A tryptophan set in a helix, with a phenylalanine and a methionine close by, marks the hydrophobic site on this target, a CAP domain-containing protein from Streptomyces tubercidicus. The binder is a helical miniprotein of 93 residues. Every structure and outcome described here is computed, and none has been measured.

Target sequence: MNKACVEHGCAPLHRDPRLDKAARLHSQDMAAHSHYSHTSTNGKGPKERMEAQGYDDASGENVDAWPTTPQGAFDAWMHSSGHRAQILACRSKGTGIGVALGGKHRAYWTQDFGYK

Starting binder: SYEELLARFFSYFLNFLRTKIYINKKHIHRFLASLFALGMVDEAEKQLEKYKDKISEETYKKYKEFARKIRKNPPKFVPKEVLEELLKFLEEQ

Predicted structure:
Amino acid sequence: MNKACVEHGCAPLHRDPRLDKAARLHSQDMAAHSHYSHTSTNGKGPKERMEAQGYDDASGENVDAWPTTPQGAFDAWMHSSGHRAQILACRSKGTGIGVALGGKHRAYWTQDFGYK
Amino acid sequence: SYEELLARFFSYFLNFLRTKIYINKKHIHRFLASLFALGMVDEAEKQLEKYKDKISEETYKKYKEFARKIRKNPPKFVPKEVLEELLKFLEEQ
């Protein structure tokens, strides 16, 4: 049997309140401005947003704007190598998740990841 | 808030993709409930059938009830009341 991580995936991430707040604020910014980007409308990136909440160990970020159907969203997540790579980075221990409804795409998601 | 409920179910979805765990019944139910909560009812029922042998008949019937409730409100985000019912159902599993 090869590595256990390959066979069983990674350990579960724990939600961190600081990462949750960073993700929520970015999702709100994206929804309020219909702006789909890792960069907020004030020019700040994921690391800066996490640091603003007191979290110094940023490891990654996913952003999503949901497609027009639920089945499309599932297919996009399961087939996106970039989204999957962040999710499967086993060195990440913490996560934060935010969603804001509104804007052109009706839902904007942010998933922040950290080493702690 | 509605957004916090969605974020919670999304975290269950995210962890299932990451861990690939089906041995723990709680993780299977978190995955299935997240699909229903995100409005992915066709995929949720497809996955429900895949894990059917690991689920009691009573619990299977409850998932089918959720499918009917969500289909009454197509192509919209699932109503907050249904998300709350799903969360309470998960706590019972």
């Amino acid at each position: 049997m090869n590595k256990a991580c390959v066979e069983h995936g990674c350990a579960p991430l724990h939600r961190d309140p600081r990462l949750d707040k960073a993700a929520r604020l970015h999702s709100q910014d994206m929804a309020a401005h219909s702006h789909y980007s890792h960069t907020s409308t004030n020019g700040k990136g994921p690391k800066e947003r996490m640091e603003a909440q007191g979290y110094d160990d940023a490891s990654g970020e996913n952003v999503d704007a949901w497609p027009t159907t639920p089945q499309g969203a599932f297919d996009a997540w399961m087939h996106s190598s970039g989204h999957r790579a962040q999710i499967l980075a086993c060195r990440s221990k913490g996560t934060g998740i935010g969603v804001a409804l509104g804007g052109k795409h009706r839902a904007y998601w942010t998933q922040d990841f950290g080493y702690k | 808030s509605y957004e916090e409920l969605l974020a919670r179910f999304f975290s269950y979805f995210l962890n299932f993709l990451r861990t690939k765990i089906y041995i723990n019944k709680k993780h299977i139910h978190r995955f299935l409930a997240s699909l229903f909560a995100l409005g992915m009812v066709d995929e949720a029922e497809k996955q429900l059938e895949k894990y059917k042998d690991k689920i009691s008949e009573e619990t299977y019937k409850k998932y089918k009830e959720f499918a009917r409730k969500i289909r009454k409100n197509p192509p919209k985000f699932v109503p907050k009341e249904v998300l709350e019912e799903l969360l309470k159902f998960l706590e019972e599993q």

That tryptophan is the target's Trp77. The binder's first helix lies across the site, placing Phe10 and Phe13 against Trp77, and Leu14 and Leu17 against the target's Ile87. The helix begins beside the target's strand residues Ile97, Val99 and Leu101, and ends among loops, where binder residues Asn15 and Arg18 hydrogen-bond to the target backbone. Further along the binder, Leu35, Met40 and Glu43 gather around the target's Phe74. Each variant is made from, and compared with, the best design so far, called the template.

Mutating glutamate 3 to lysine leaves the ranking about the same. Either side chain rests on the target's Val99 from the start of the first helix. Both have a hydrocarbon stem, which may matter more to a valine than the charge at the tip. The template keeps glutamate.

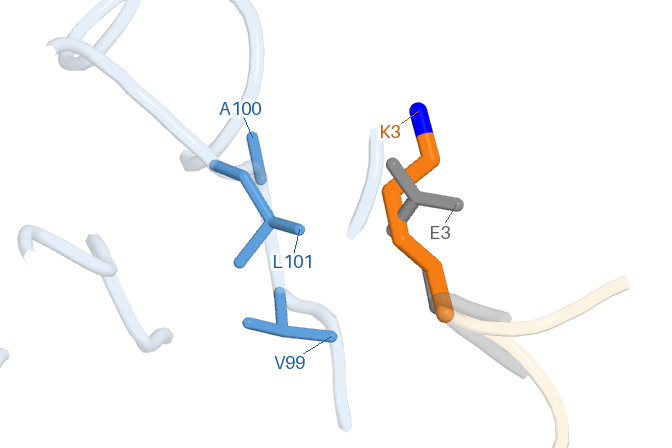
Glutamate 3 to lysine near the target's Val99, Ala100 and Leu101, with the old side chain gray, the new one orange and target residues blue. The close-ups each come from a single predicted structure, whose polar contacts are dashed; the text goes by what most predictions agree on, which may be fewer bonds.

Lysine 80 to glutamate is favored by the calculation. This position lies in the binder's fifth helix and makes no lasting contact with the target in either form, so the contacts do not explain the gain from reversing its charge. Glu80 enters the template.

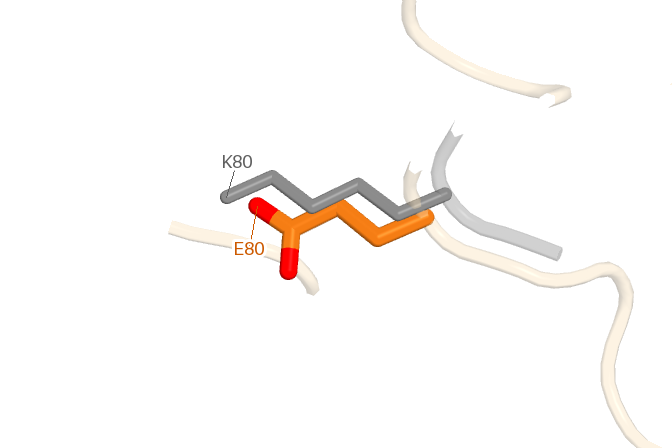
Lysine 80 to glutamate, with no target residue near enough to be drawn.

A variant combining leucine 38 to threonine with glutamate 43 to leucine ranks lower. In the second helix, Leu38 lies against the target's Trp109, whereas the shorter, more polar threonine only grazes Pro70. In the third helix, Leu43 gives up the contact that glutamate makes with the target's Phe74. Either loss could be responsible, and neither mutation is kept.

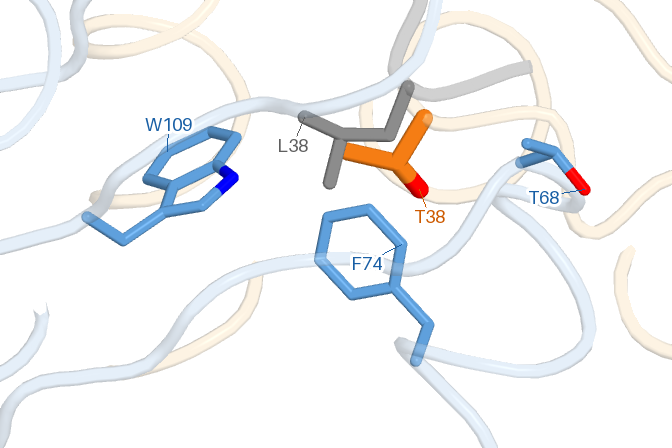
Leucine 38 to threonine, with the target's Thr68, Phe74 and Trp109.

Phenylalanine 13 to tryptophan makes no appreciable difference in silico. The larger ring meets the same target aromatics, Phe74 and Trp77, suggesting that this spot on the first helix has room for extra bulk but little use for it. Phe13 stays.

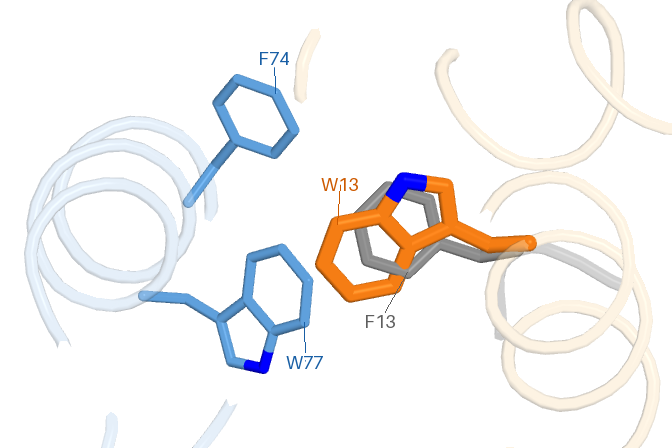
Phenylalanine 13 to tryptophan, beside the target's Phe74 and Trp77.

Together, alanine 7 to valine and methionine 40 to arginine are predicted to impair binding. Valine keeps alanine's contact with the target's Ile97. Arg40, in a binder loop, still meets the target's Phe74 and also reaches Trp66, but the binder's Phe13 parts from Trp77. A charge may sit poorly among these aromatics, or the branched valine may suit the first helix less well than alanine. The pair cannot separate these possibilities and is dropped.

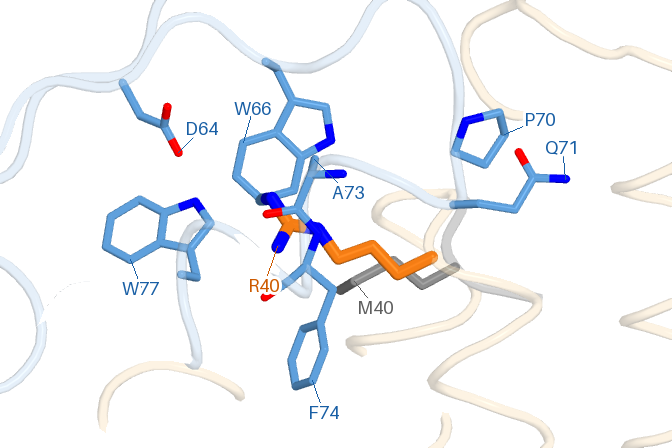
Methionine 40 to arginine, among target residues including Trp66, Phe74 and Trp77.

With serine 11 mutated to tryptophan, the design ranks higher. From the middle of the first helix, serine only brushes the target's Arg15 and Ile97. Tryptophan settles against both and hydrogen-bonds to the backbone of the target's Leu13. An indole offers a broad face and an NH donor, which plausibly suits a patch that mixes side-chain surface with exposed backbone. Trp11 is carried forward.

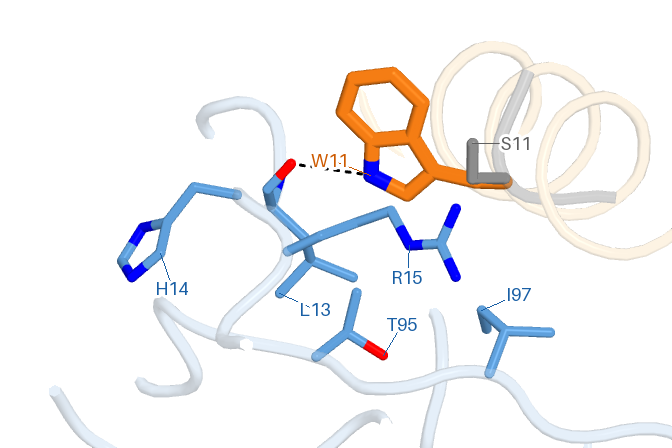
Serine 11 to tryptophan, with the target's Leu13, Arg15 and Ile97.

Changing phenylalanine 13 to tyrosine along with leucine 17 to phenylalanine is disfavored by the calculation. Tyr13 holds on to the target's Phe74 but trades Trp77 for Met78. A helical turn away, Phe17 retains leucine's contact with Met78 and loses the one with Ile87. Both rings may fit this hydrophobic patch less well, and new contacts from the binder's Leu6 and Phe77 apparently do not compensate. The template is unchanged.

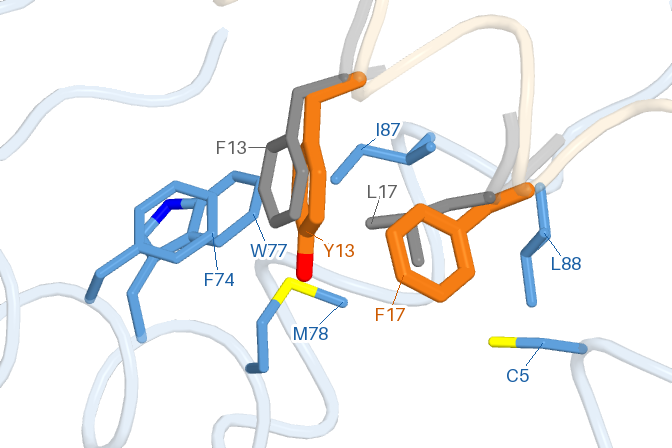
Leucine 17 to phenylalanine and phenylalanine 13 to tyrosine, near the target's Phe74, Trp77, Met78 and Ile87.

Arginine 18 to isoleucine ranks far lower. Near the end of the first helix, arginine lies against the target's Cys10 and Leu13, forms a main-chain hydrogen bond with Cys10, and bonds to the backbone of Ala11, Ile87, Ala89 and Ser92. Isoleucine manages only a glancing touch on Leu13. The binder's Trp11 also loses its hydrogen bond, and Leu14 leaves the target's Ile87. Arginine's long reach and donor-rich tip suit backbone carbonyls, and a short hydrocarbon probably cannot stand in for them. Arg18 remains.

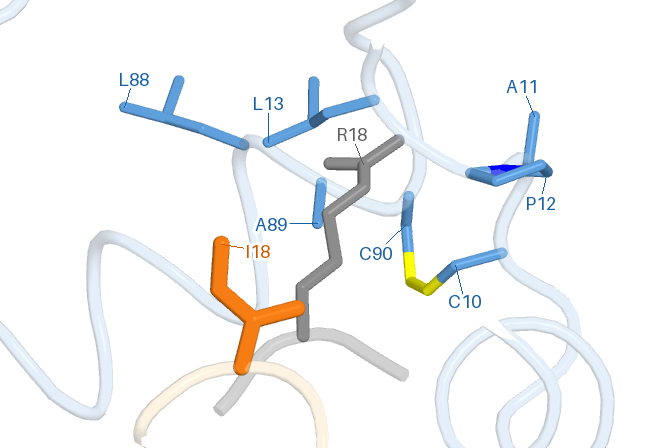
Arginine 18 to isoleucine, with target residues including Cys10, Ala11, Leu13 and Ala89.

The variant carrying alanine 7 to aspartate and methionine 40 to aspartate underperforms badly in silico. Asp7 exchanges contact with the target's Ile97 for a salt bridge to Arg15. Asp40 stops packing against the target's Phe74 and Trp77 and instead hydrogen-bonds to the backbone of Gly72, Ala73 and Phe74. Meanwhile, the binder's Trp11 loses its bond to Leu13. The new polar contacts probably fail to repay the lost packing and the cost of stripping water from carboxylates, though each mutation's share is unknown. Both are discarded.

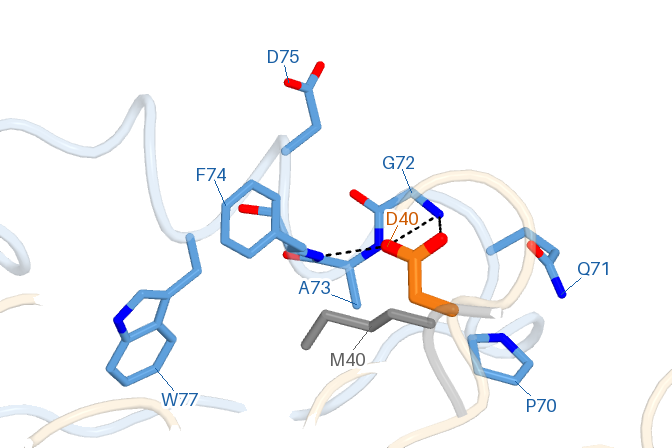
Methionine 40 to aspartate, near the target's Gln71, Gly72, Ala73, Phe74 and Trp77.

The calculation disfavors glutamate 43 to alanine. Alanine still touches the target's Phe74, and the binder's Leu14 gains a contact with Gln111, so the contacts offer no clear reason. Since the earlier variant containing Leu43 also ranks lower, glutamate's reach or polarity may be useful here. It stays in the template.

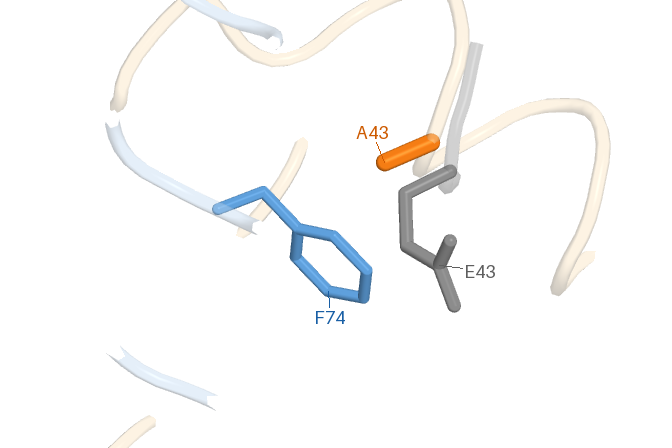
Glutamate 43 to alanine, beside the target's Phe74.

Tyrosine 2 to tryptophan ranks about level with the template. Tyrosine sits against the target's Leu101, which tryptophan merely skims, while the binder's Leu6, Pro75 and Phe77 pick up contacts elsewhere. These shifts may offset one another. The mutation is not adopted.

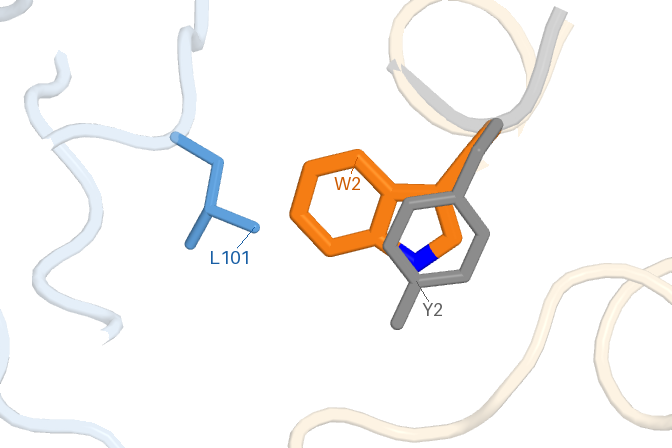
Tyrosine 2 to tryptophan, beside the target's Leu101.

Pairing glutamate 3 to lysine with phenylalanine 13 to tyrosine is predicted to impair binding. Lys3 remains on the target's Val99, while Tyr13 keeps Trp77 but loses Phe74. Because the lysine alone is neutral on an earlier template, suspicion falls on the tyrosine. Tryptophan is tolerated at this position, so the hydroxyl seems a likelier problem than size. Neither mutation goes forward.

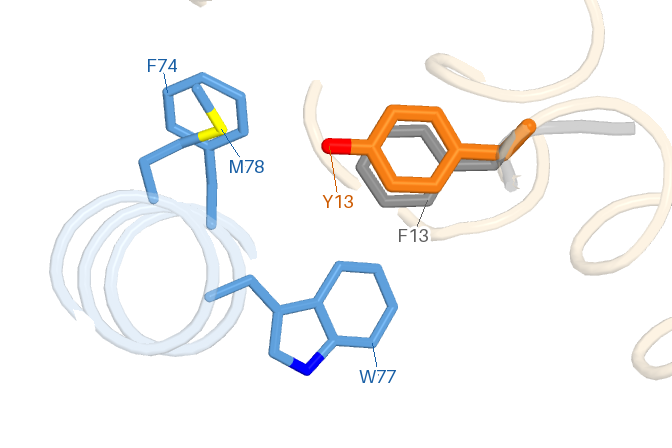
Phenylalanine 13 to tyrosine, with the target's Phe74, Trp77 and Met78.

Tryptophan 11 to arginine is strongly disfavored by the calculation. Arginine touches the target's Arg15 and Thr95, but it forfeits the Ile97 contact and the hydrogen bond to Leu13, and it brings a positive charge close to that of Arg15. Repulsion added to the loss of the indole's contacts would account for so large a drop. The template retains Trp11.

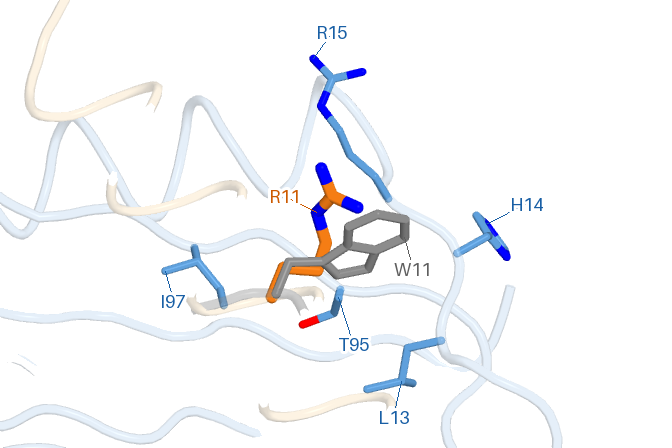
Tryptophan 11 to arginine, with the target's Leu13, Arg15, Thr95 and Ile97.

A variant with phenylalanine 16 to alanine and proline 75 to glutamate outperforms the template in silico. Position 16, in the first helix, has no consistent target contact before or after. Position 75, in a loop, swaps a faint touch on the target's Pro70 for one on Thr68. Elsewhere, the binder's Leu17 now meets Trp77 and its Asp42 meets Gln71. The benefit may therefore be indirect, through a small change in how the binder sits, and cannot be assigned to either mutation. Both join the template.

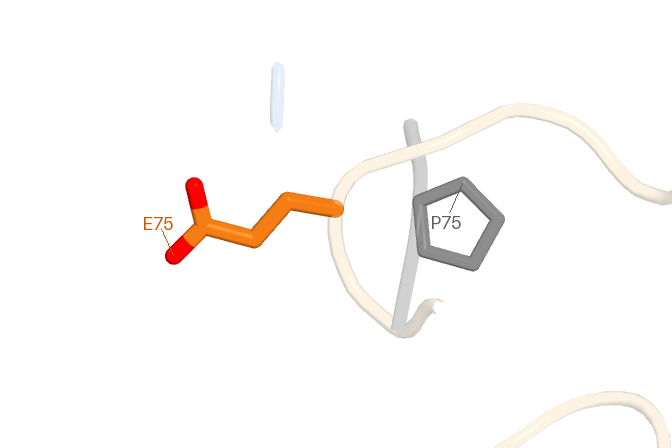
Proline 75 to glutamate, with no target residue close enough to appear.

Isoleucine 23 to serine has essentially no effect on the ranking. Neither residue engages the target from this binder loop, which is consistent with a position indifferent to the switch from hydrophobic to polar. Ile23 is left in place.

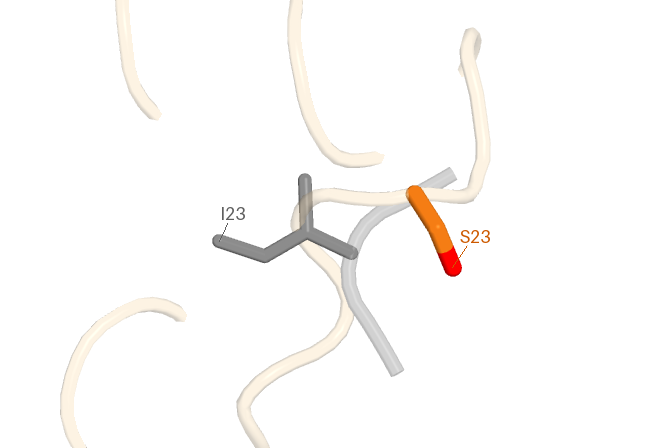
Isoleucine 23 to serine, with no target residue within drawing range.

Mutating lysine 76 to aspartate gives a near tie in the calculation. This loop residue forms no stable contact with the target whichever charge it carries, and the template keeps lysine.

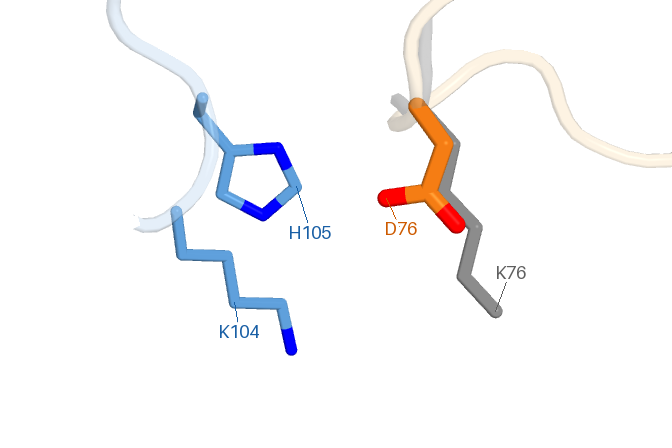
Lysine 76 to aspartate, with the target's Lys104 and His105.

Leucine 14 to tryptophan is predicted to impair binding severely. Leucine nestles against the target's Trp77 and Ile87, whereas tryptophan makes only slight contact with Gln111. Other binder residues suffer too: Trp11 loses its hydrogen bond, Leu17 loses Trp77, and Met40 exchanges Trp66 for Trp77. The indole is probably too large for the space and unseats the first helix. Leu14 is retained.

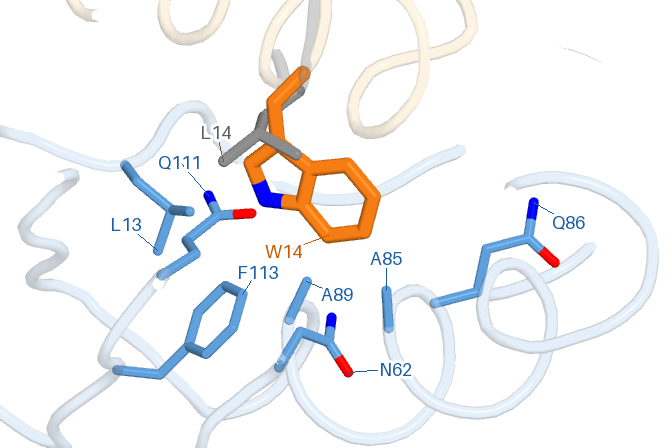
Leucine 14 to tryptophan, among target residues including Leu13, Ala89 and Gln111.

The best design overall carries serine 11 to tryptophan, phenylalanine 16 to alanine, proline 75 to glutamate and lysine 80 to glutamate. It ranks far higher than the starting binder, and its interface is predicted with confidence.

Final binder: SYEELLARFFWYFLNALRTKIYINKKHIHRFLASLFALGMVDEAEKQLEKYKDKISEETYKKYKEFARKIRKNPEKFVPEEVLEELLKFLEEQ

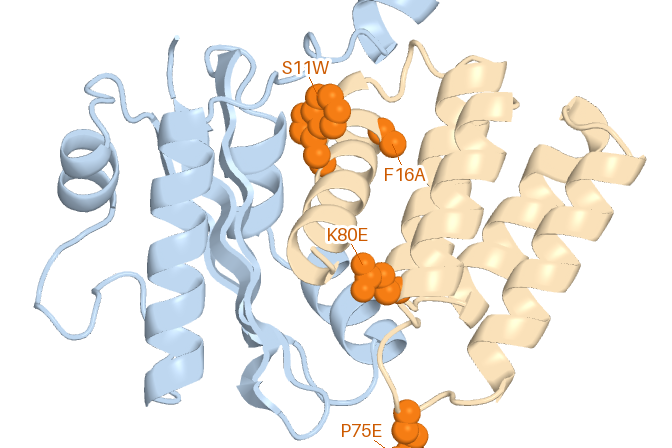
The whole final complex, with the target pale blue, the binder pale orange and the side chains that differ from the start as orange spheres.

Against this target, the predictions favor a helix that combines closely fitted hydrophobic side chains with hydrogen bonds to the target backbone. On the binder, Phe10, Phe13, Leu14 and Leu17 cover the patch around the target's Trp77, with leucine preferred at 14 and either phenylalanine or tryptophan accepted at 13. Tryptophan at 11 and arginine at 18, accompanied by Asn15, tie that helix to the target's loops. Around the target's Trp66, Phe74 and Trp109, the favored designs keep Leu38, Met40 and Glu43, although the evidence for the first two comes only from paired mutations. Away from the core, Glu80 and the combination of Ala16 with Glu75 are favored for less evident reasons.

The predictions argue against a bulky ring at 14, a short hydrophobic residue at 18 and a positive charge at 11 beside the target's Arg15. More tentatively, they disfavor tyrosine at 13 and charged residues at 7 and 40, even when these bring a new salt bridge or hydrogen bonds.